Minibinder design against cytochrome C from Campylobacterales

Target sequence: MDTKACQACHGAEFEKKAMNVSKIVKDMTKADIITALKGYKDGSYGGNMKTLMKGQVASYDDAKIEAFAAQVGK

Starting binder: SPRMSKAEFDRRLEPIVRRARRFARRRGVSERTIDRGVDAFYDLMDDLYNEYNIDGVSDDTIFAVLKMLIAQQ

Structure prediction before any mutation:
Amino acid sequence: MDTKACQACHGAEFEKKAMNVSKIVKDMTKADIITALKGYKDGSYGGNMKTLMKGQVASYDDAKIEAFAAQVGK
Amino acid sequence: SPRMSKAEFDRRLEPIVRRARRFARRRGVSERTIDRGVDAFYDLMDDLYNEYNIDGVSDDTIFAVLKMLIAQQ
Repeated sequence: MDTKACQACHGAEFEKKAMNVSKIVKDMTKADIITALKGYKDGSYGGNMKTLMKGQVASYDDAKIEAFAAQVGK
Repeated sequence: SPRMSKAEFDRRLEPIVRRARRFARRRGVSERTIDRGVDAFYDLMDDLYNEYNIDGVSDDTIFAVLKMLIAQQ
């Protein structure tokens, strides 16, 4: 799947803290990534960036969340 | 190392905002939508400045955040 929009903040290999405030996604497990993305969608997860991140992943269904997590997680 | 003052940080944001307004106008985004995104952007940047040190975040990354906020309005 295309992750170019994510890479602007997270880095090309997901190796960066987004805006110096996020966890490093490359270092997260698939399970933790899935939990975080579902939490962004329902508003239960995130800090100062949660509104932005909710907007970025709003259209992701469960299959897309799992595929993304498998692609970028450790 | 010394942190950028709020005044210096706000001055740094000015050209980034001008760049983002031009980008959005070329794509046909309404002035109302651009203004809403820029307002949300300044609110976010103030929160991040107060809670974190984001001096080292690149102008291109900050620009991308503003584009995303405009697109979400």

All structures here were computed, and every effect on binding is a model's judgment of the interface rather than a measurement.

1. I54R+T61V left predicted binding about the same, so the starting design remained the current lead. R54 gave up the contact that I54 had made with target M19. V61, having no hydroxyl, lost the hydrogen bond to the backbone of target A8 and only grazed that region. These contacts do not explain why the losses cost so little.

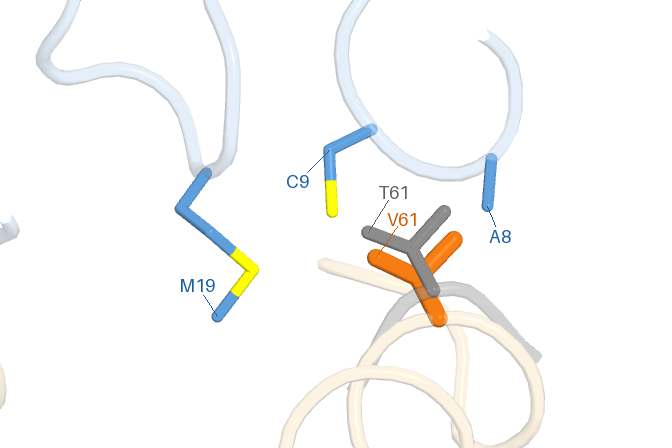
T61V beside target A8, C9 and M19, with the old side chain in gray, the new one in orange and target residues in blue. Only one of the repeated predictions is pictured each time, with dashes for its possible hydrogen bonds; only those that persist from model to model count as bonds in the text.

2. Y52T+N53S gave a better predicted binder and became the current lead. In the binder's loop, the smaller T52 still rested against target V21, while S53 formed a backbone hydrogen bond to target N20, which N53 had only brushed. The smaller side chains may have let the loop settle closer, though neither mutation was tested alone.

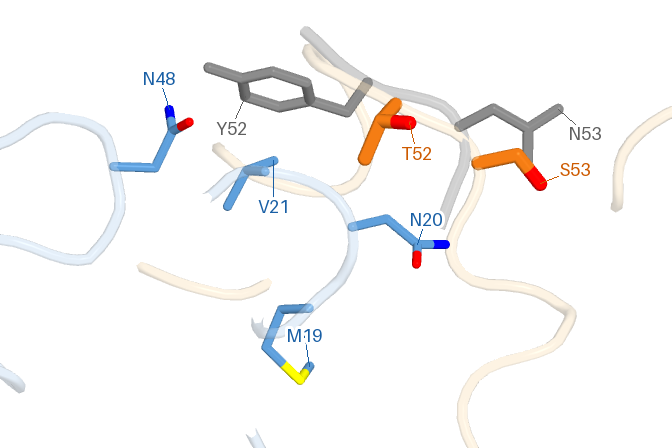
Y52T+N53S with target M19, N20, V21 and N48.

3. E51S+T61E ranked higher and was carried forward. At binder position 51, simple contact with target N48 became a hydrogen bond. E61, on helix 3, traded threonine's bond to the target A8 backbone for one to the M19 backbone, and lay along target C9 and M19. Glutamate's length probably let it reach this target loop, but the gain belonged to the pair.

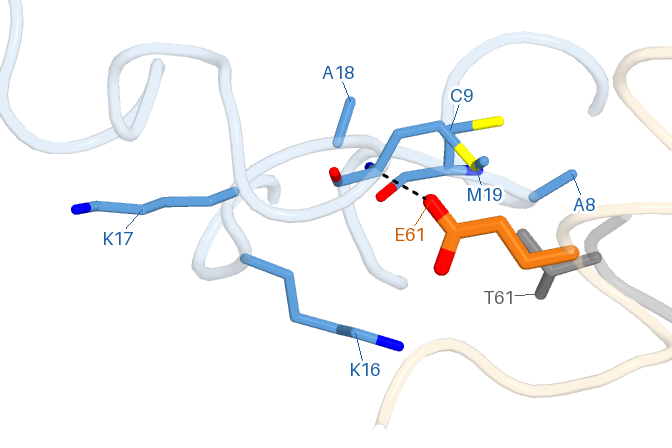
T61E with target A8, C9, K16 and M19.

4. L48M+V65A was far less likely to bind, by the model, and was dropped. On helix 2, L48 had touched target M19, V21, N48 and M49, whereas M48 reached only the methionines. A65 lost valine's contacts with target M19 and M49 and scarcely met target L52. Together the mutations probably loosened the hydrophobic center of the interface.

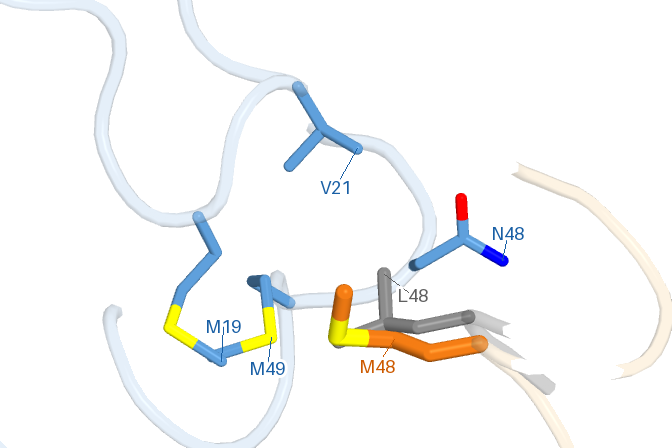
L48M among target M19, V21, N48 and M49.

5. P15A+A64V ranked level with the current lead and was not kept. Binder position 15, on helix 1, made no lasting contact with the target in either form. V64 pressed against target A8 more fully than alanine had, with no apparent benefit.

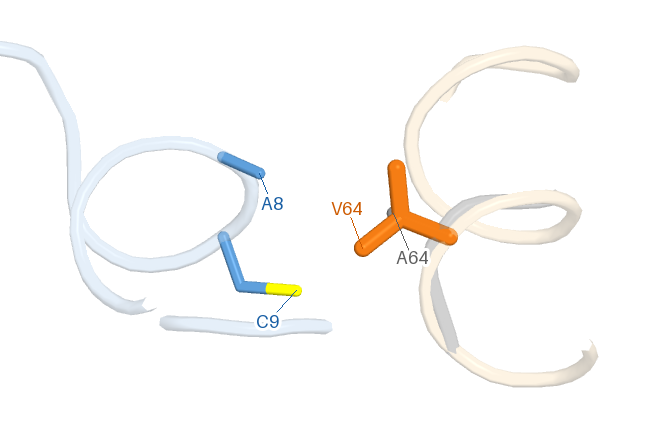
A64V next to target A8 and C9.

6. V57I+V65I was a poorer predicted binder and was set aside. I57 kept valine's contacts with target M19 and N20, and I65 added target C9 to its neighbors, but binder I54 lost touch with target M19. The extra methyl groups may have crowded a site that was already filled.

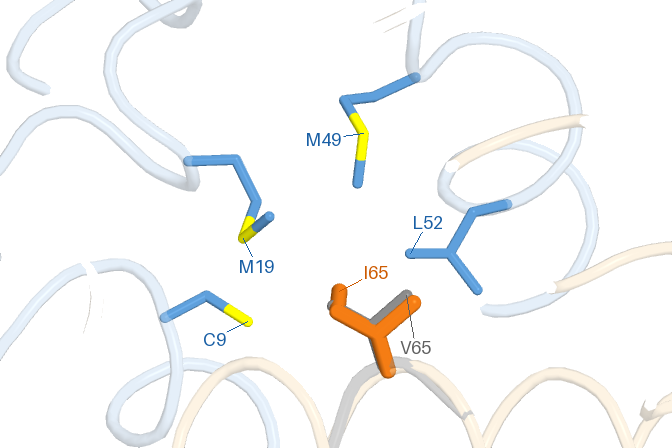
V65I with target C9, M19, M49 and L52.

7. E61R+L69E was predicted to destabilize the complex severely and was discarded. R61 hydrogen-bonded to the backbone of target C9 and K17, but lost the M19 contacts and brought a positive charge close to target K16. E69 placed a carboxylate against hydrophobic target L52, where leucine had been. Either mismatch could have contributed.

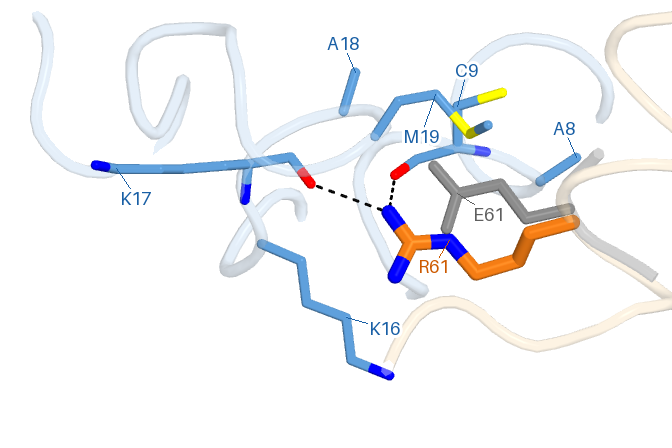
E61R near target C9, K16, K17 and M19.

8. L48V+Q72R ranked far lower and was not retained. The model could not place this mutant reliably, so its contacts were unknown. Valine may have been too short for the space L48 filled around target M19 and M49. Arginine may also have been unable to reproduce the hydrogen bonds from Q72 to target Q56 and the target L52 backbone.

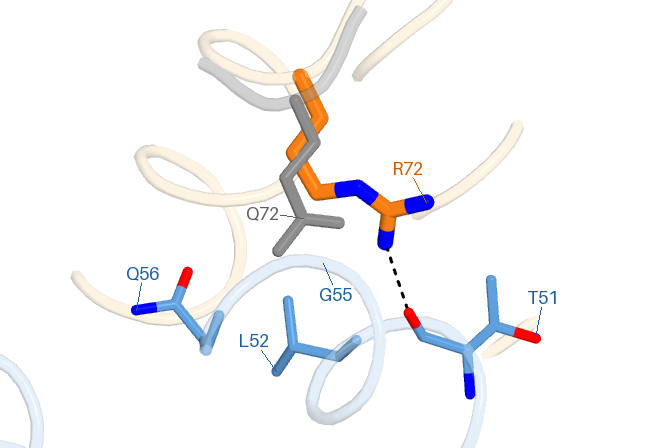
Q72R with target T51, L52, G55 and Q56.

9. S53K+M68H was expected to be a much weaker binder, and the current lead stood. No dependable binding geometry emerged. S53 had made a backbone hydrogen bond to target N20, and M68 had lain against target L52 and Q56. A polar ring may have been a poor substitute for flexible methionine, although the lysine could also have been responsible.

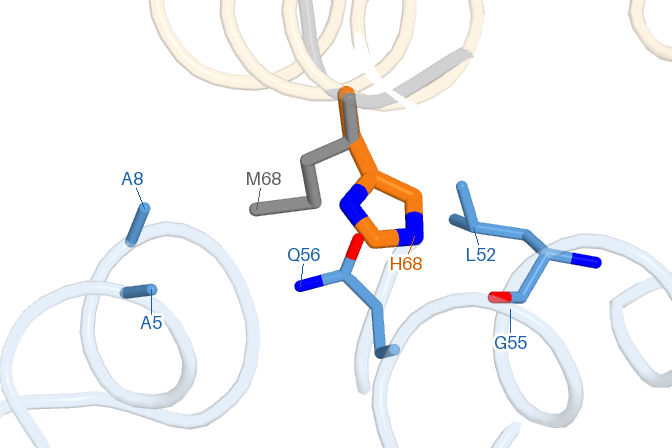
M68H, laid onto the earlier design's pose, with target A8, L52 and Q56.

10. With A64P+M68F, the model judged binding much less likely, and the mutant was dropped. Its position on the target was again uncertain. Proline at the site facing target A8 could have distorted helix 3, since it cannot donate a backbone hydrogen bond. Rigid phenylalanine might also have fitted poorly where M68 met target L52 and Q56.

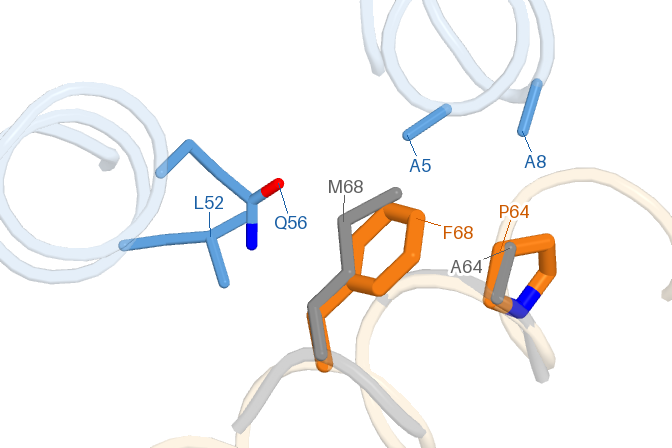
A64P+M68F with target A5, A8, L52 and Q56.

11. S53N+I54L was predicted to stabilize the complex and became the current lead. The restored N53 kept the backbone hydrogen bond to target N20, showing that this bond did not require serine. L54 touched target M19 as isoleucine had. Binder T52 gained a hydrogen bond to target N20 as V57 lost contact with it, suggesting a favorable shift of the loop.

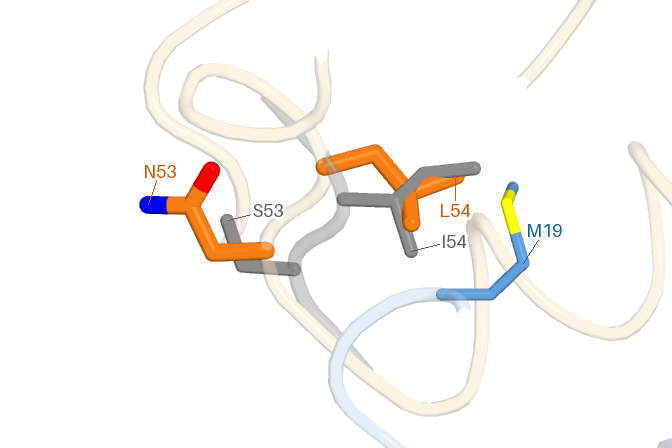
S53N+I54L with target M19.

12. L48I+L54F ranked lower and was not carried forward. I48 kept target M19 and M49 but lost target V21 and N48, while F54 only skimmed target M19 and N20. The hydrogen bonds from binder T52 and N53 to target N20 disappeared, though D55 made one through the backbone. Shape seemed to matter here as well as hydrophobicity.

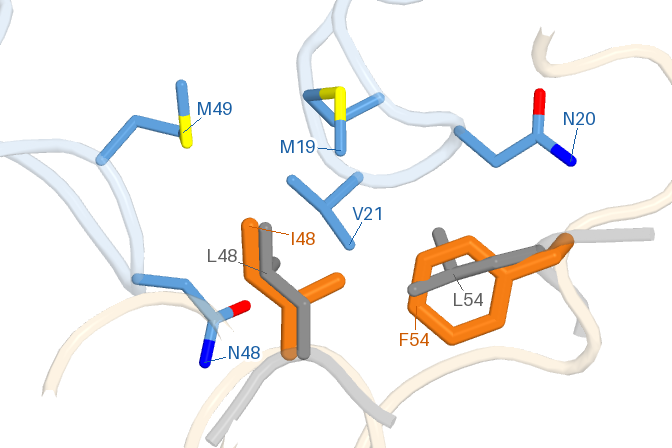
L48I+L54F with target M19, N20, V21, N48 and M49.

13. S51N+A64L made a much poorer predicted binder and was rejected. N51 lost serine's hydrogen bond to target N48, and binder T52 lost its bond to target N20. L64 leaned on target A8, and binder E61 gained a salt bridge to target K16. Leucine's bulk may have shifted helix 3, but the contacts did not clearly account for so large a drop.

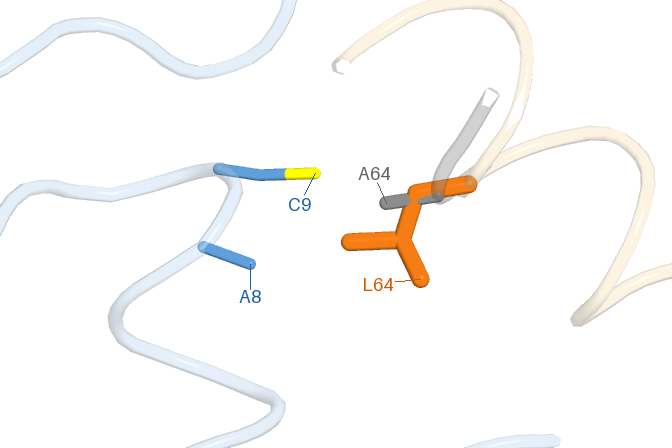
A64L beside target A8 and C9.

14. E8R+S51E was more likely to bind, by the model, and took over as the current lead. Binder position 8, on helix 1, had no stable target contact before or after. The restored E51 gave up the hydrogen bond to target N48 and hardly reached it, while binder T52 added close contact with target N20. These small changes left the improvement largely unexplained.

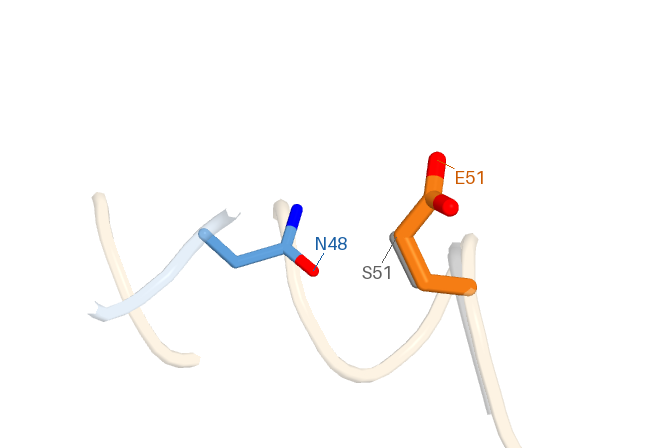
S51E next to target N48.

15. E51S+A64V made no appreciable difference to the ranking, so the current lead was kept. S51 regained its hydrogen bond to target N48, and V64 sat against target A8. Together with mutants 5 and 14, this suggested that neither contact added much.

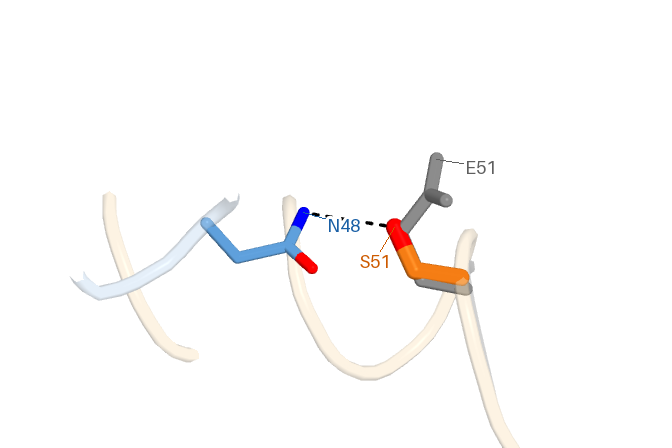
E51S next to target N48.

16. V57M+E61R ranked far below the current lead and was discarded. M57 still touched target M19, but binder M45, L54 and R61 did not, and binder T52 lost its hydrogen bond to target N20. R61 bonded to the target C9 backbone and again sat near target K16. The parallel with mutant 7 pointed to charge repulsion and lost M19 contact, although arginine was never tested alone.

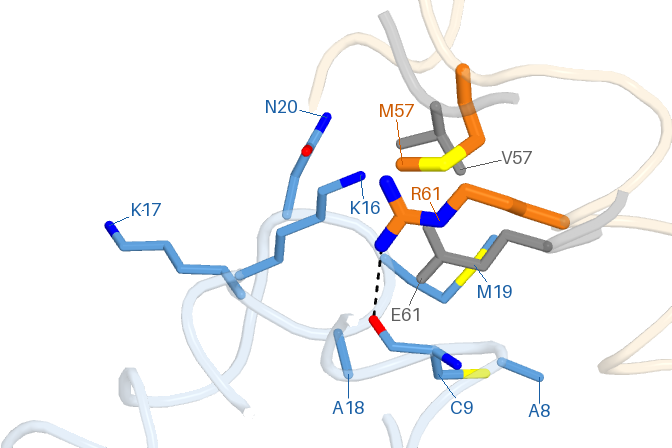
V57M+E61R with target C9, K16, M19 and N20.

17. E51R+V65A was expected to bind far more weakly and was not kept. R51 made fuller contact with target N48, but A65 lost target M19 and scarcely reached target L52. Binder L54 also came away from target M19. As in mutant 4, alanine probably left a gap in the hydrophobic center.

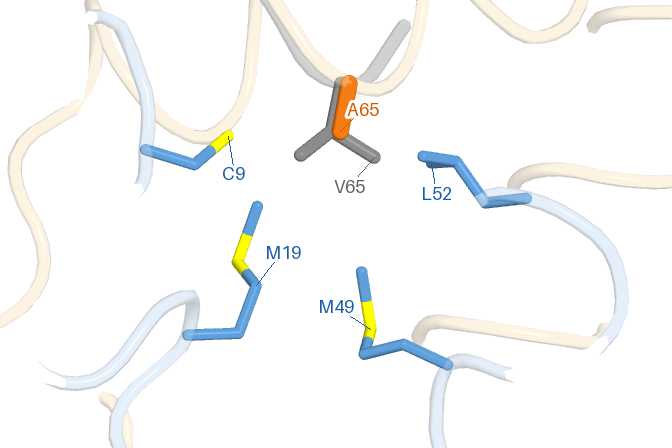
V65A with target C9, M19, M49 and L52.

18. L48Q+E61D was predicted to destabilize the complex greatly and was dropped. The model found no trustworthy arrangement for the two proteins. Glutamine would have put a polar amide between target M19 and M49, and the shorter aspartate may not have reached the target M19 backbone as E61 did.

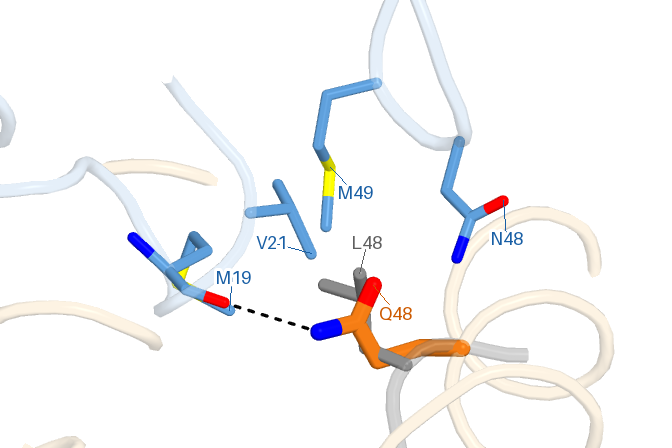
L48Q among target M19, V21, N48 and M49.

Mutant 14 was the best design overall. It ranked far above the start and had a confidently predicted interface. Because positions 51 and 53 had reverted, its net change was E8R+Y52T+I54L+T61E.

Final binder: SPRMSKARFDRRLEPIVRRARRFARRRGVSERTIDRGVDAFYDLMDDLYNETNLDGVSDDEIFAVLKMLIAQQ

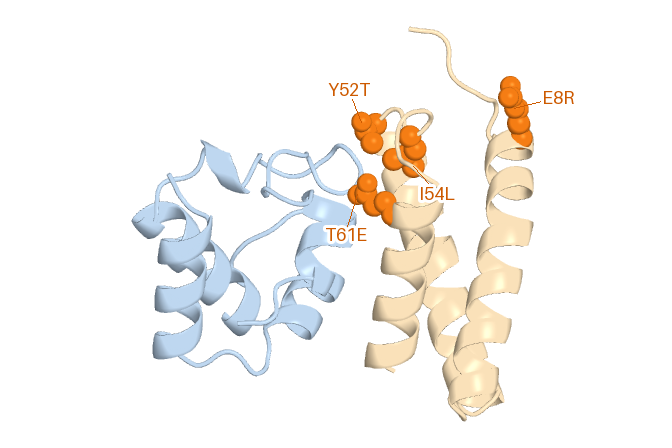
The final complex, with the target in pale blue, the binder in pale orange and side chains that differ from the start as orange spheres.

The predictions favor a closely fitted hydrophobic surface around target M19, M49 and L52, although all mutations were paired and individual preferences remain inferences. Binder M45, L48, L54, V57, I62 and V65 surrounded target M19, L44 and L48 covered target M49, and V65, M68 and L69 met target L52. Leucine at 48, valine at 65 and methionine at 68 appeared hardest to replace, since every mutant that changed one of them ranked lower.

Around that center, the model favors polar groups that reach the target's loop and helix. These were threonine at binder position 52 and the backbone at 53 for target N20, glutamate at 61 for the target M19 backbone, and glutamine at 72 for target Q56 and the L52 backbone. Position 51 tolerated glutamate or serine, and position 64 alanine or valine. The predictions argue against a positive charge at 61 near target K16, polar residues at 48, 68 or 69, a smaller side chain at 65, proline or leucine at 64, and added bulk at 54 or 57.